# Fitting a minibinder to a glutaredoxin-like protein

How can a small protein grip a surface that mixes acidic, basic and nonpolar side chains with exposed backbone? Nonpolar groups favour burial, while polar groups need partners to replace the water they lose. That is the problem posed by this glutaredoxin-like protein from Sordariomycetidae.

Target sequence: MLIRCEVPIKENCGLCTKARSVLSDVWDTRPFAFKEIDIIKPEAQGWRDLYDLDVPVIHISKAKAPEEEPKLASQALKLMHRFTPEEVKAKMDAAEKA

Starting minibinder, 94 residues: GPRHFSPMDMVLDPADNMAILDFKDLDGKEYTMAAGYERDDSYTSISLRLYNSDFNRLGKKSILLKYIPESDLKRVLLTQFEFFFDEVMRELEQ

Predicted structure:
Amino acid sequence: MLIRCEVPIKENCGLCTKARSVLSDVWDTRPFAFKEIDIIKPEAQGWRDLYDLDVPVIHISKAKAPEEEPKLASQALKLMHRFTPEEVKAKMDAAEKA
Amino acid sequence: GPRHFSPMDMVLDPADNMAILDFKDLDGKEYTMAAGYERDDSYTSISLRLYNSDFNRLGKKSILLKYIPESDLKRVLLTQFEFFFDEVMRELEQ
């Protein structure tokens, strides 16, 4: 897999459910490593400081890149809230080119 | 000049007590405004966040208002979005 998506999310989140569906559709034709981050857990405080509860947020990077960190989020390729498969694929393409 | 917000683009998510507005300024630059809100019988607390097109946060503000009925919530949020956007843009010009 060339790409990794790390996704801050929360429970009972309609936008998060829709985002999972979009990501599942993309994955079926273009696999990527996938990690959800439950933003309400104590260990996710850095993500909460950054995004509050404005999830879902998709961080898209090369699979071999270091794990995403809140302090480096300004440099990350991201999508927020609502996005299409085409938008996800465009960010994946940008991450591969980087 | 003031930017034009379109209220048809605001999405309320009552399950998460959130409102989201994706919009463009007069130069065509894209933004996302997000609000969380909490209410009791006496007060409505609103937290506002503004993000640029790369989804980096440009500003954050918390507001405490008197109780706002559900029927007024969208109108009040749009007004608060307009004030907050102008405030953030003025600060960035400095």

Nothing here is measured: all structures and outcomes are computed. Each candidate is compared with the parent sequence, the best design up to that point, and every mutation is in the binder.

## 1. R57K

Does R57K favour binding or disfavour it? Neither, the prediction suggests. In its binder loop, R57 forms a salt bridge with target D52 and hydrogen bonds to the backbone of target D49 and L50. Lysine keeps the bridge and the L50 bond, so the D49 bond appears dispensable. The parent sequence stays.

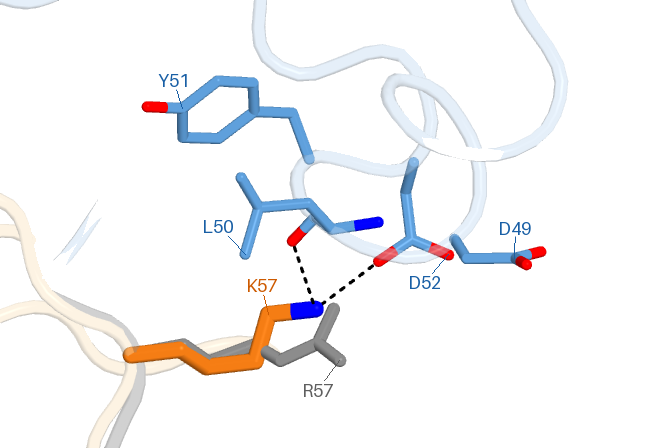
R57K near target D49, L50, Y51 and D52, with the old side chain gray, the new one orange and target residues blue. Here and below, any dashes link polar atoms that lie close in one sampled model; only those that persist from model to model count as bonds in the text.

## 2. N56Y

Is the effect of N56Y on predicted affinity positive, negative, or null? Negative. The loop residue N56 rests against target S74 and hydrogen bonds to its backbone and to target K78. Tyrosine keeps only the packing, and binder R57 loses its bond to target D49. New contacts from binder V11 and D16 apparently cannot make up for the small amide's bonds. N56 is retained.

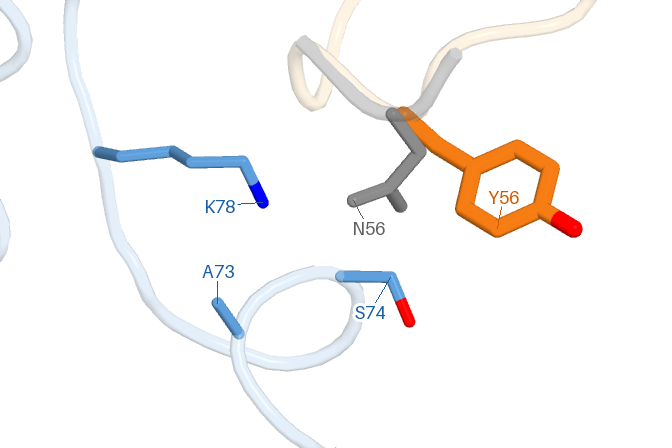
N56Y beside target A73, S74 and K78.

## 3. I20L/T32Q/A34Q

Is I20L/T32Q/A34Q expected to be better, worse, or a tie? Far worse, with no reliable placement on the target. In the parent's strands, I20 lies against target H81, T32 grazes it, and A34 meets target D54. Longer polar side chains may crowd this face, but no single mutation can be blamed. The candidate is dropped.

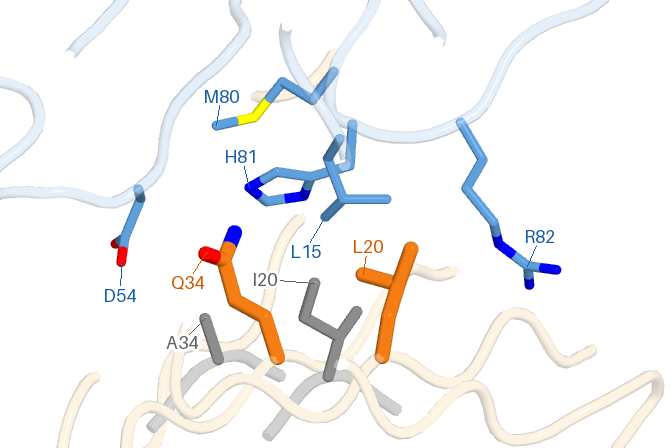
I20L and A34Q with target L15, D54, M80, H81 and R82.

## 4. F55M

How does F55M affect the modelled bound state? It is greatly destabilised, and no dependable binding arrangement emerges. From its binder loop, F55 lies across target K78, L79 and M80. Methionine is also nonpolar, so this strand probably needs the broad, rigid face of a ring. F55 stays.

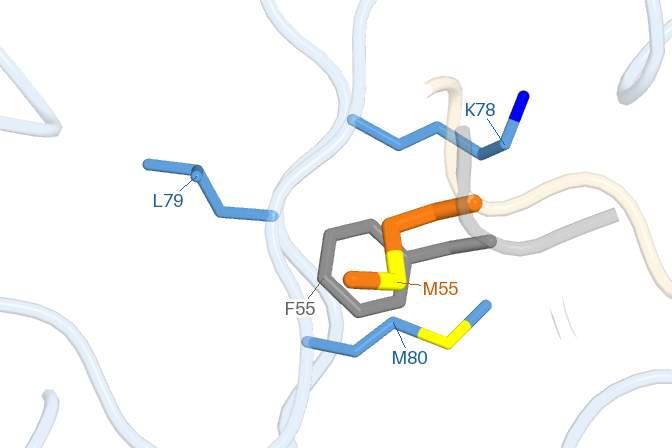
F55M at target K78, L79 and M80.

## 5. F55D/N56Y/R57V

Should we expect F55D/N56Y/R57V to leave binding intact, or change it? The prediction is a change, much for the worse, with the binder's position left uncertain. The loop gives up the ring on target K78 to M80, the amide bonded to target S74 and K78, and the charge paired with target D52. Positions 55 and 56 have each proved sensitive alone, but the cost of R57V cannot be separated out. None is kept.

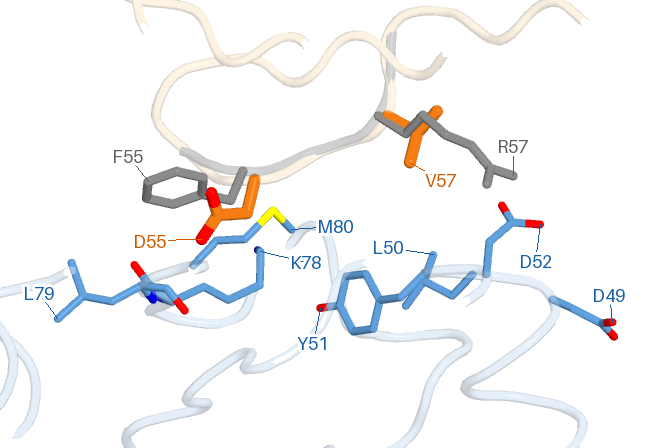
F55D and R57V, laid onto the parent's pose, with target D49 to D52 and K78 to M80.

## 6. V11L

Gain, loss or no change from V11L? A predicted gain. On the binder's first strand, valine only brushes target R82. Leucine reaches farther and settles against both R82 and target L15, plausibly burying more nonpolar surface, since even arginine has a hydrocarbon stem. This candidate becomes the parent sequence.

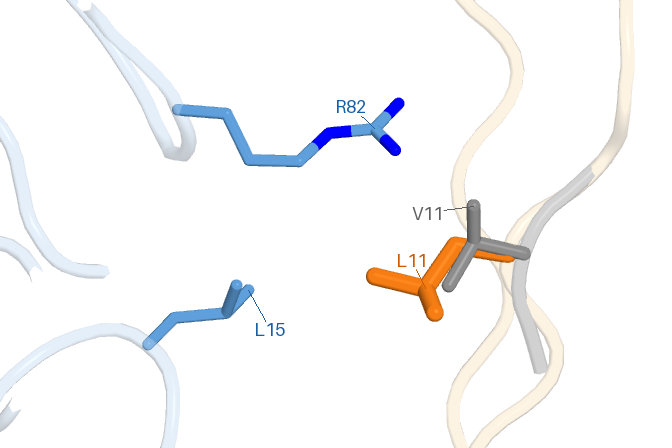
V11L with target L15 and R82.

## 7. L11A

Does L11A favour binding or disfavour it? It is predicted to disfavour it. Alanine loses target L15 and scarcely reaches target R82, and a hydrogen bond from binder Y51 to the backbone of target Y51 also disappears. Both valine and alanine fall short of leucine, suggesting that reach matters here. L11 stays.

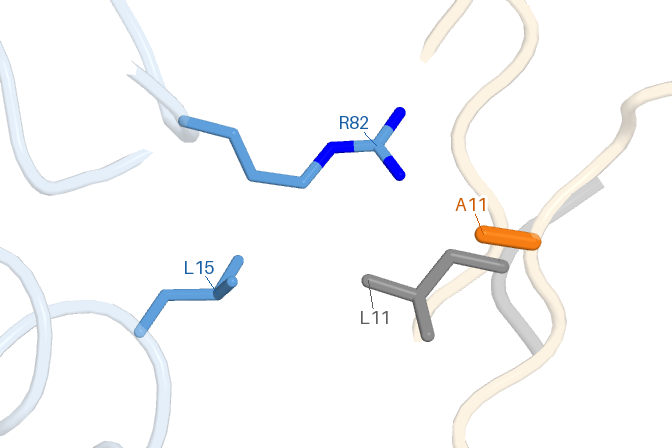
L11A with target L15 and R82.

## 8. A34L

Is the computed effect of A34L on affinity positive, negative, or null? Strongly negative. On the third strand, alanine touches target D54, and leucine adds target H81. However, binder R49 loses its packing and salt bridge with target D52, and binder Y51 loses its bond to the target backbone. The bulk probably displaces neighbouring contacts, despite a new bond from binder D16 to target G14. Alanine is retained.

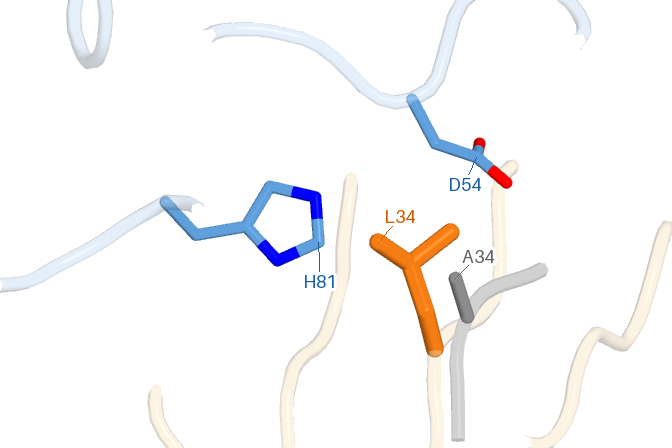
A34L beside target D54 and H81.

## 9. M18R

Better, worse, or a tie for M18R? Better, as modelled. On the second strand, methionine makes only glancing contact with target L15. Arginine hydrogen bonds to the backbone of target L53 and V55, where carbonyl oxygens suit its long, donor-tipped side chain.

The surroundings adjust too. Binder D16 gains a salt bridge with target K10, R49 trades target D52 for packing on L53, and A34 leaves target D54. The new backbone bonds are the likeliest source of the benefit, and M18R joins V11L in the parent sequence.

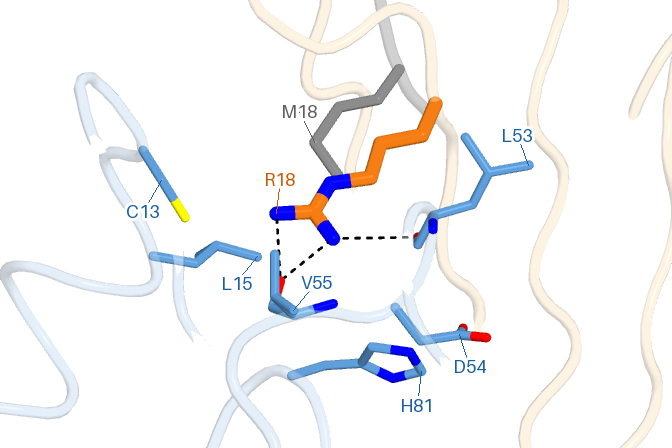
M18R among target C13, L15, L53, D54, V55 and H81.

## 10. D40R

What does D40R do to the bound state? It is essentially unaltered in the prediction. Neither aspartate nor arginine at this loop position holds a lasting contact with the target, which probably explains why reversing the charge matters so little. The parent sequence stays.

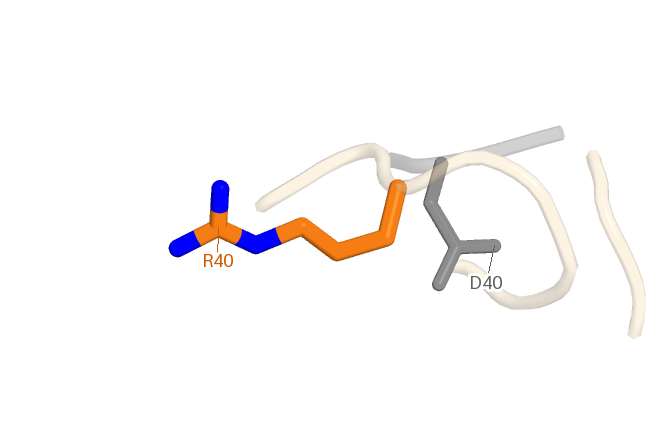
D40R, with no target residue close enough to be drawn.

## 11. I20N

Should we expect I20N to preserve binding, or change it? The modelled change is for the worse. Asparagine keeps this strand position's contact with target H81 and adds a hydrogen bond to target R82. Yet binder L11 loses target L15, and binder R18 comes near the like charge of target K10. Although R18 and R49 pick up other contacts, nonpolar packing seems worth more here than the added bond. I20 stays.

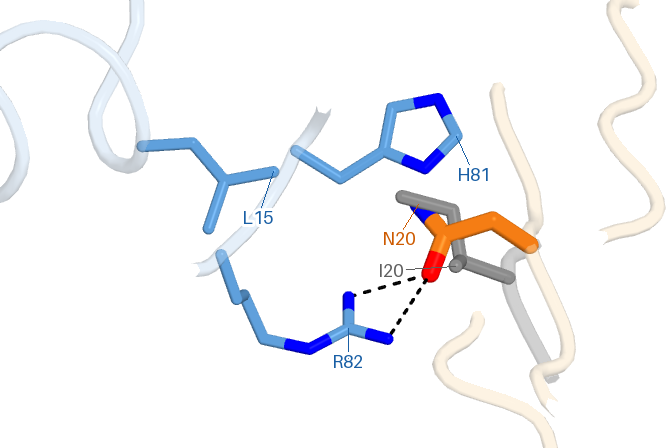
I20N with target L15, H81 and R82.

## 12. G36S/Y51F/E82D

Gain, loss or no change from G36S/Y51F/E82D? A computed gain. On the third strand, serine fits against target L53, which glycine hardly reaches. On the fourth, phenylalanine gives up tyrosine's hydrogen bond to target D54, keeps the packing on D54 and M80, and adds target H81. Binder N56 also regains its bond to the backbone of target S74.

Position 82, in the binder's helix, has no stable target contact either way. Closer packing is a plausible explanation, but no mutation can claim the credit alone. All three enter the parent sequence.

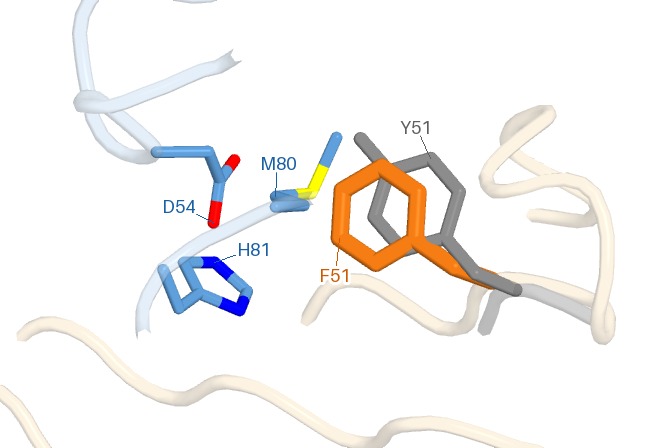
Y51F against target D54, M80 and H81.

## 13. N56K

Does N56K favour binding or disfavour it? The prediction disfavours it. Lysine keeps none of asparagine's contacts with target S74 and K78, and binder R57 loses its bond to the backbone of target L50. Repulsion from K78 may contribute, but neutral tyrosine also does worse, so the short amide's fit is the likelier common explanation. N56 remains.

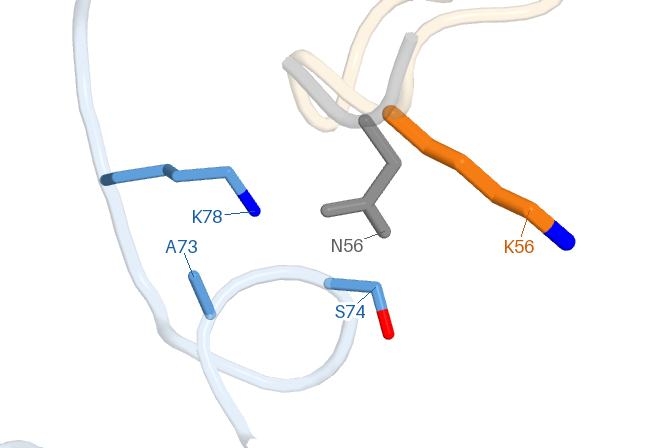
N56K beside target A73, S74 and K78.

## 14. F51E

Is the effect of F51E on modelled affinity positive, negative, or null? Markedly negative. Glutamate hydrogen bonds to target H81 but forfeits the ring's packing on target D54, M80 and H81, and puts a negative charge beside D54. Binder D16 and R18 gain contacts around target G14 and L15, while L11 loses L15. Lost packing and repulsion probably both count, and F51 is kept.

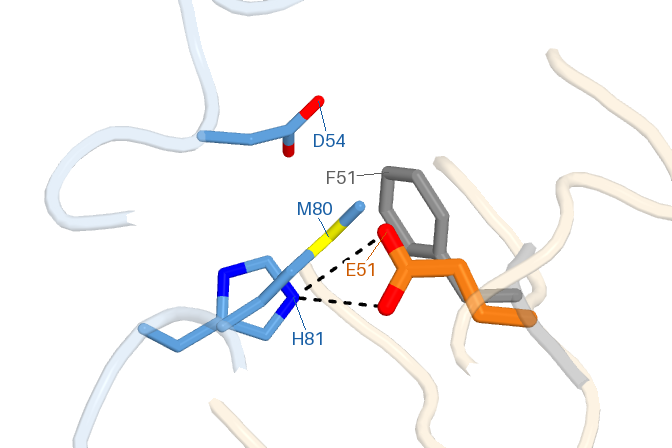
F51E with target D54, M80 and H81.

## 15. D16S/S36F/D54N

Is D16S/S36F/D54N predicted to be better, worse, or a tie? Much worse. In a binder loop, S16 loses aspartate's light contacts with target K10 and N12 to G14. F36 still meets target L53, with far more bulk than serine. In another loop, N54 keeps its backbone bond to target K78 and adds bonds to the backbone of A76 and K78. Binder L11 loses target L15.

These contacts do not readily explain so large a fall. Crowding or lost negative charge could contribute, but neither is isolated. The candidate is set aside.

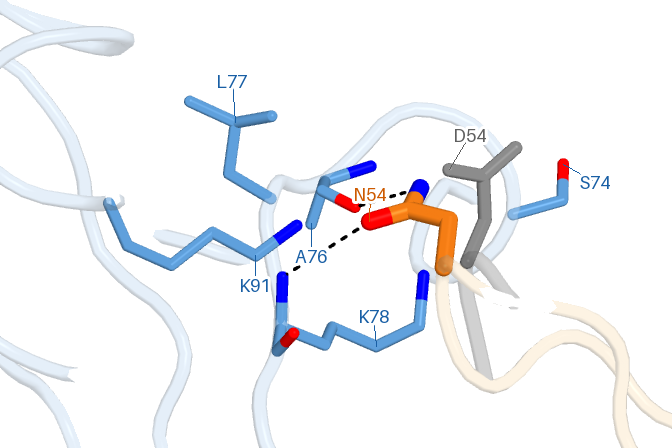
D54N with target S74, A76, L77, K78 and K91.

## 16. K66G

How does K66G affect the computed bound state? It leaves it about as stable. Neither residue at this fifth-strand position engages the target steadily. Binder L11 again loses target L15, so that loss alone need not explain a poorer result. The parent sequence stays.

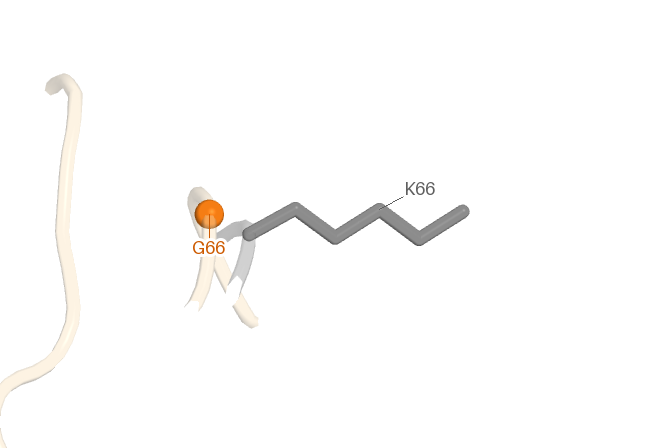
K66G, with no target residue near enough to be shown.

## What the target wants

The best design is candidate 12, carrying V11L/M18R/G36S/Y51F/E82D. It is predicted to bind far better than the start, with a confidently modelled interface.

Final sequence: GPRHFSPMDMLLDPADNRAILDFKDLDGKEYTMAASYERDDSYTSISLRLFNSDFNRLGKKSILLKYIPESDLKRVLLTQFDFFFDEVMRELEQ

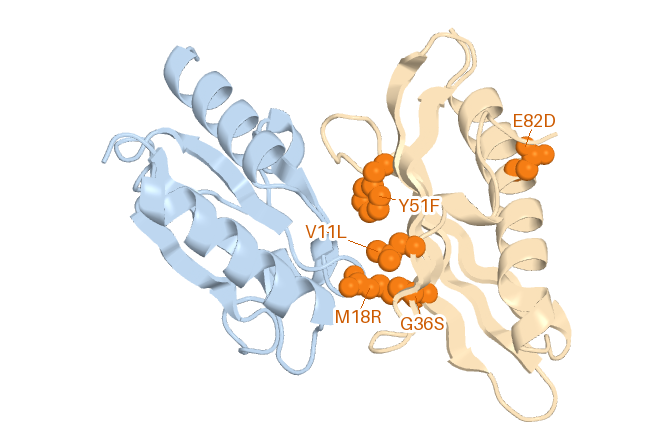
The final complex, with the target pale blue, the binder pale orange and side chains that differ from the start as orange spheres.

The predictions favour aromatic rings at binder positions 55 and 51, covering target K78 to M80 and target D54, M80 and H81 respectively. Beside them, they favour leucine at 11, reaching target L15 and R82, and isoleucine at 20, against H81.

The favoured polar groups meet the target's backbone: binder R18 at L53 and V55, N56 at S74, and R57, for which lysine also serves, at L50. The final model also pairs binder R49 with target D54 and binder D22 with target R82, though neither binder residue is varied.

Small residues appear to suit binder position 34 and, less certainly, 36, while 40 and 66 tolerate the changes tried. The predictions argue against bulk at 34, an acid at 51, long side chains at 56, and giving up the ring at 55.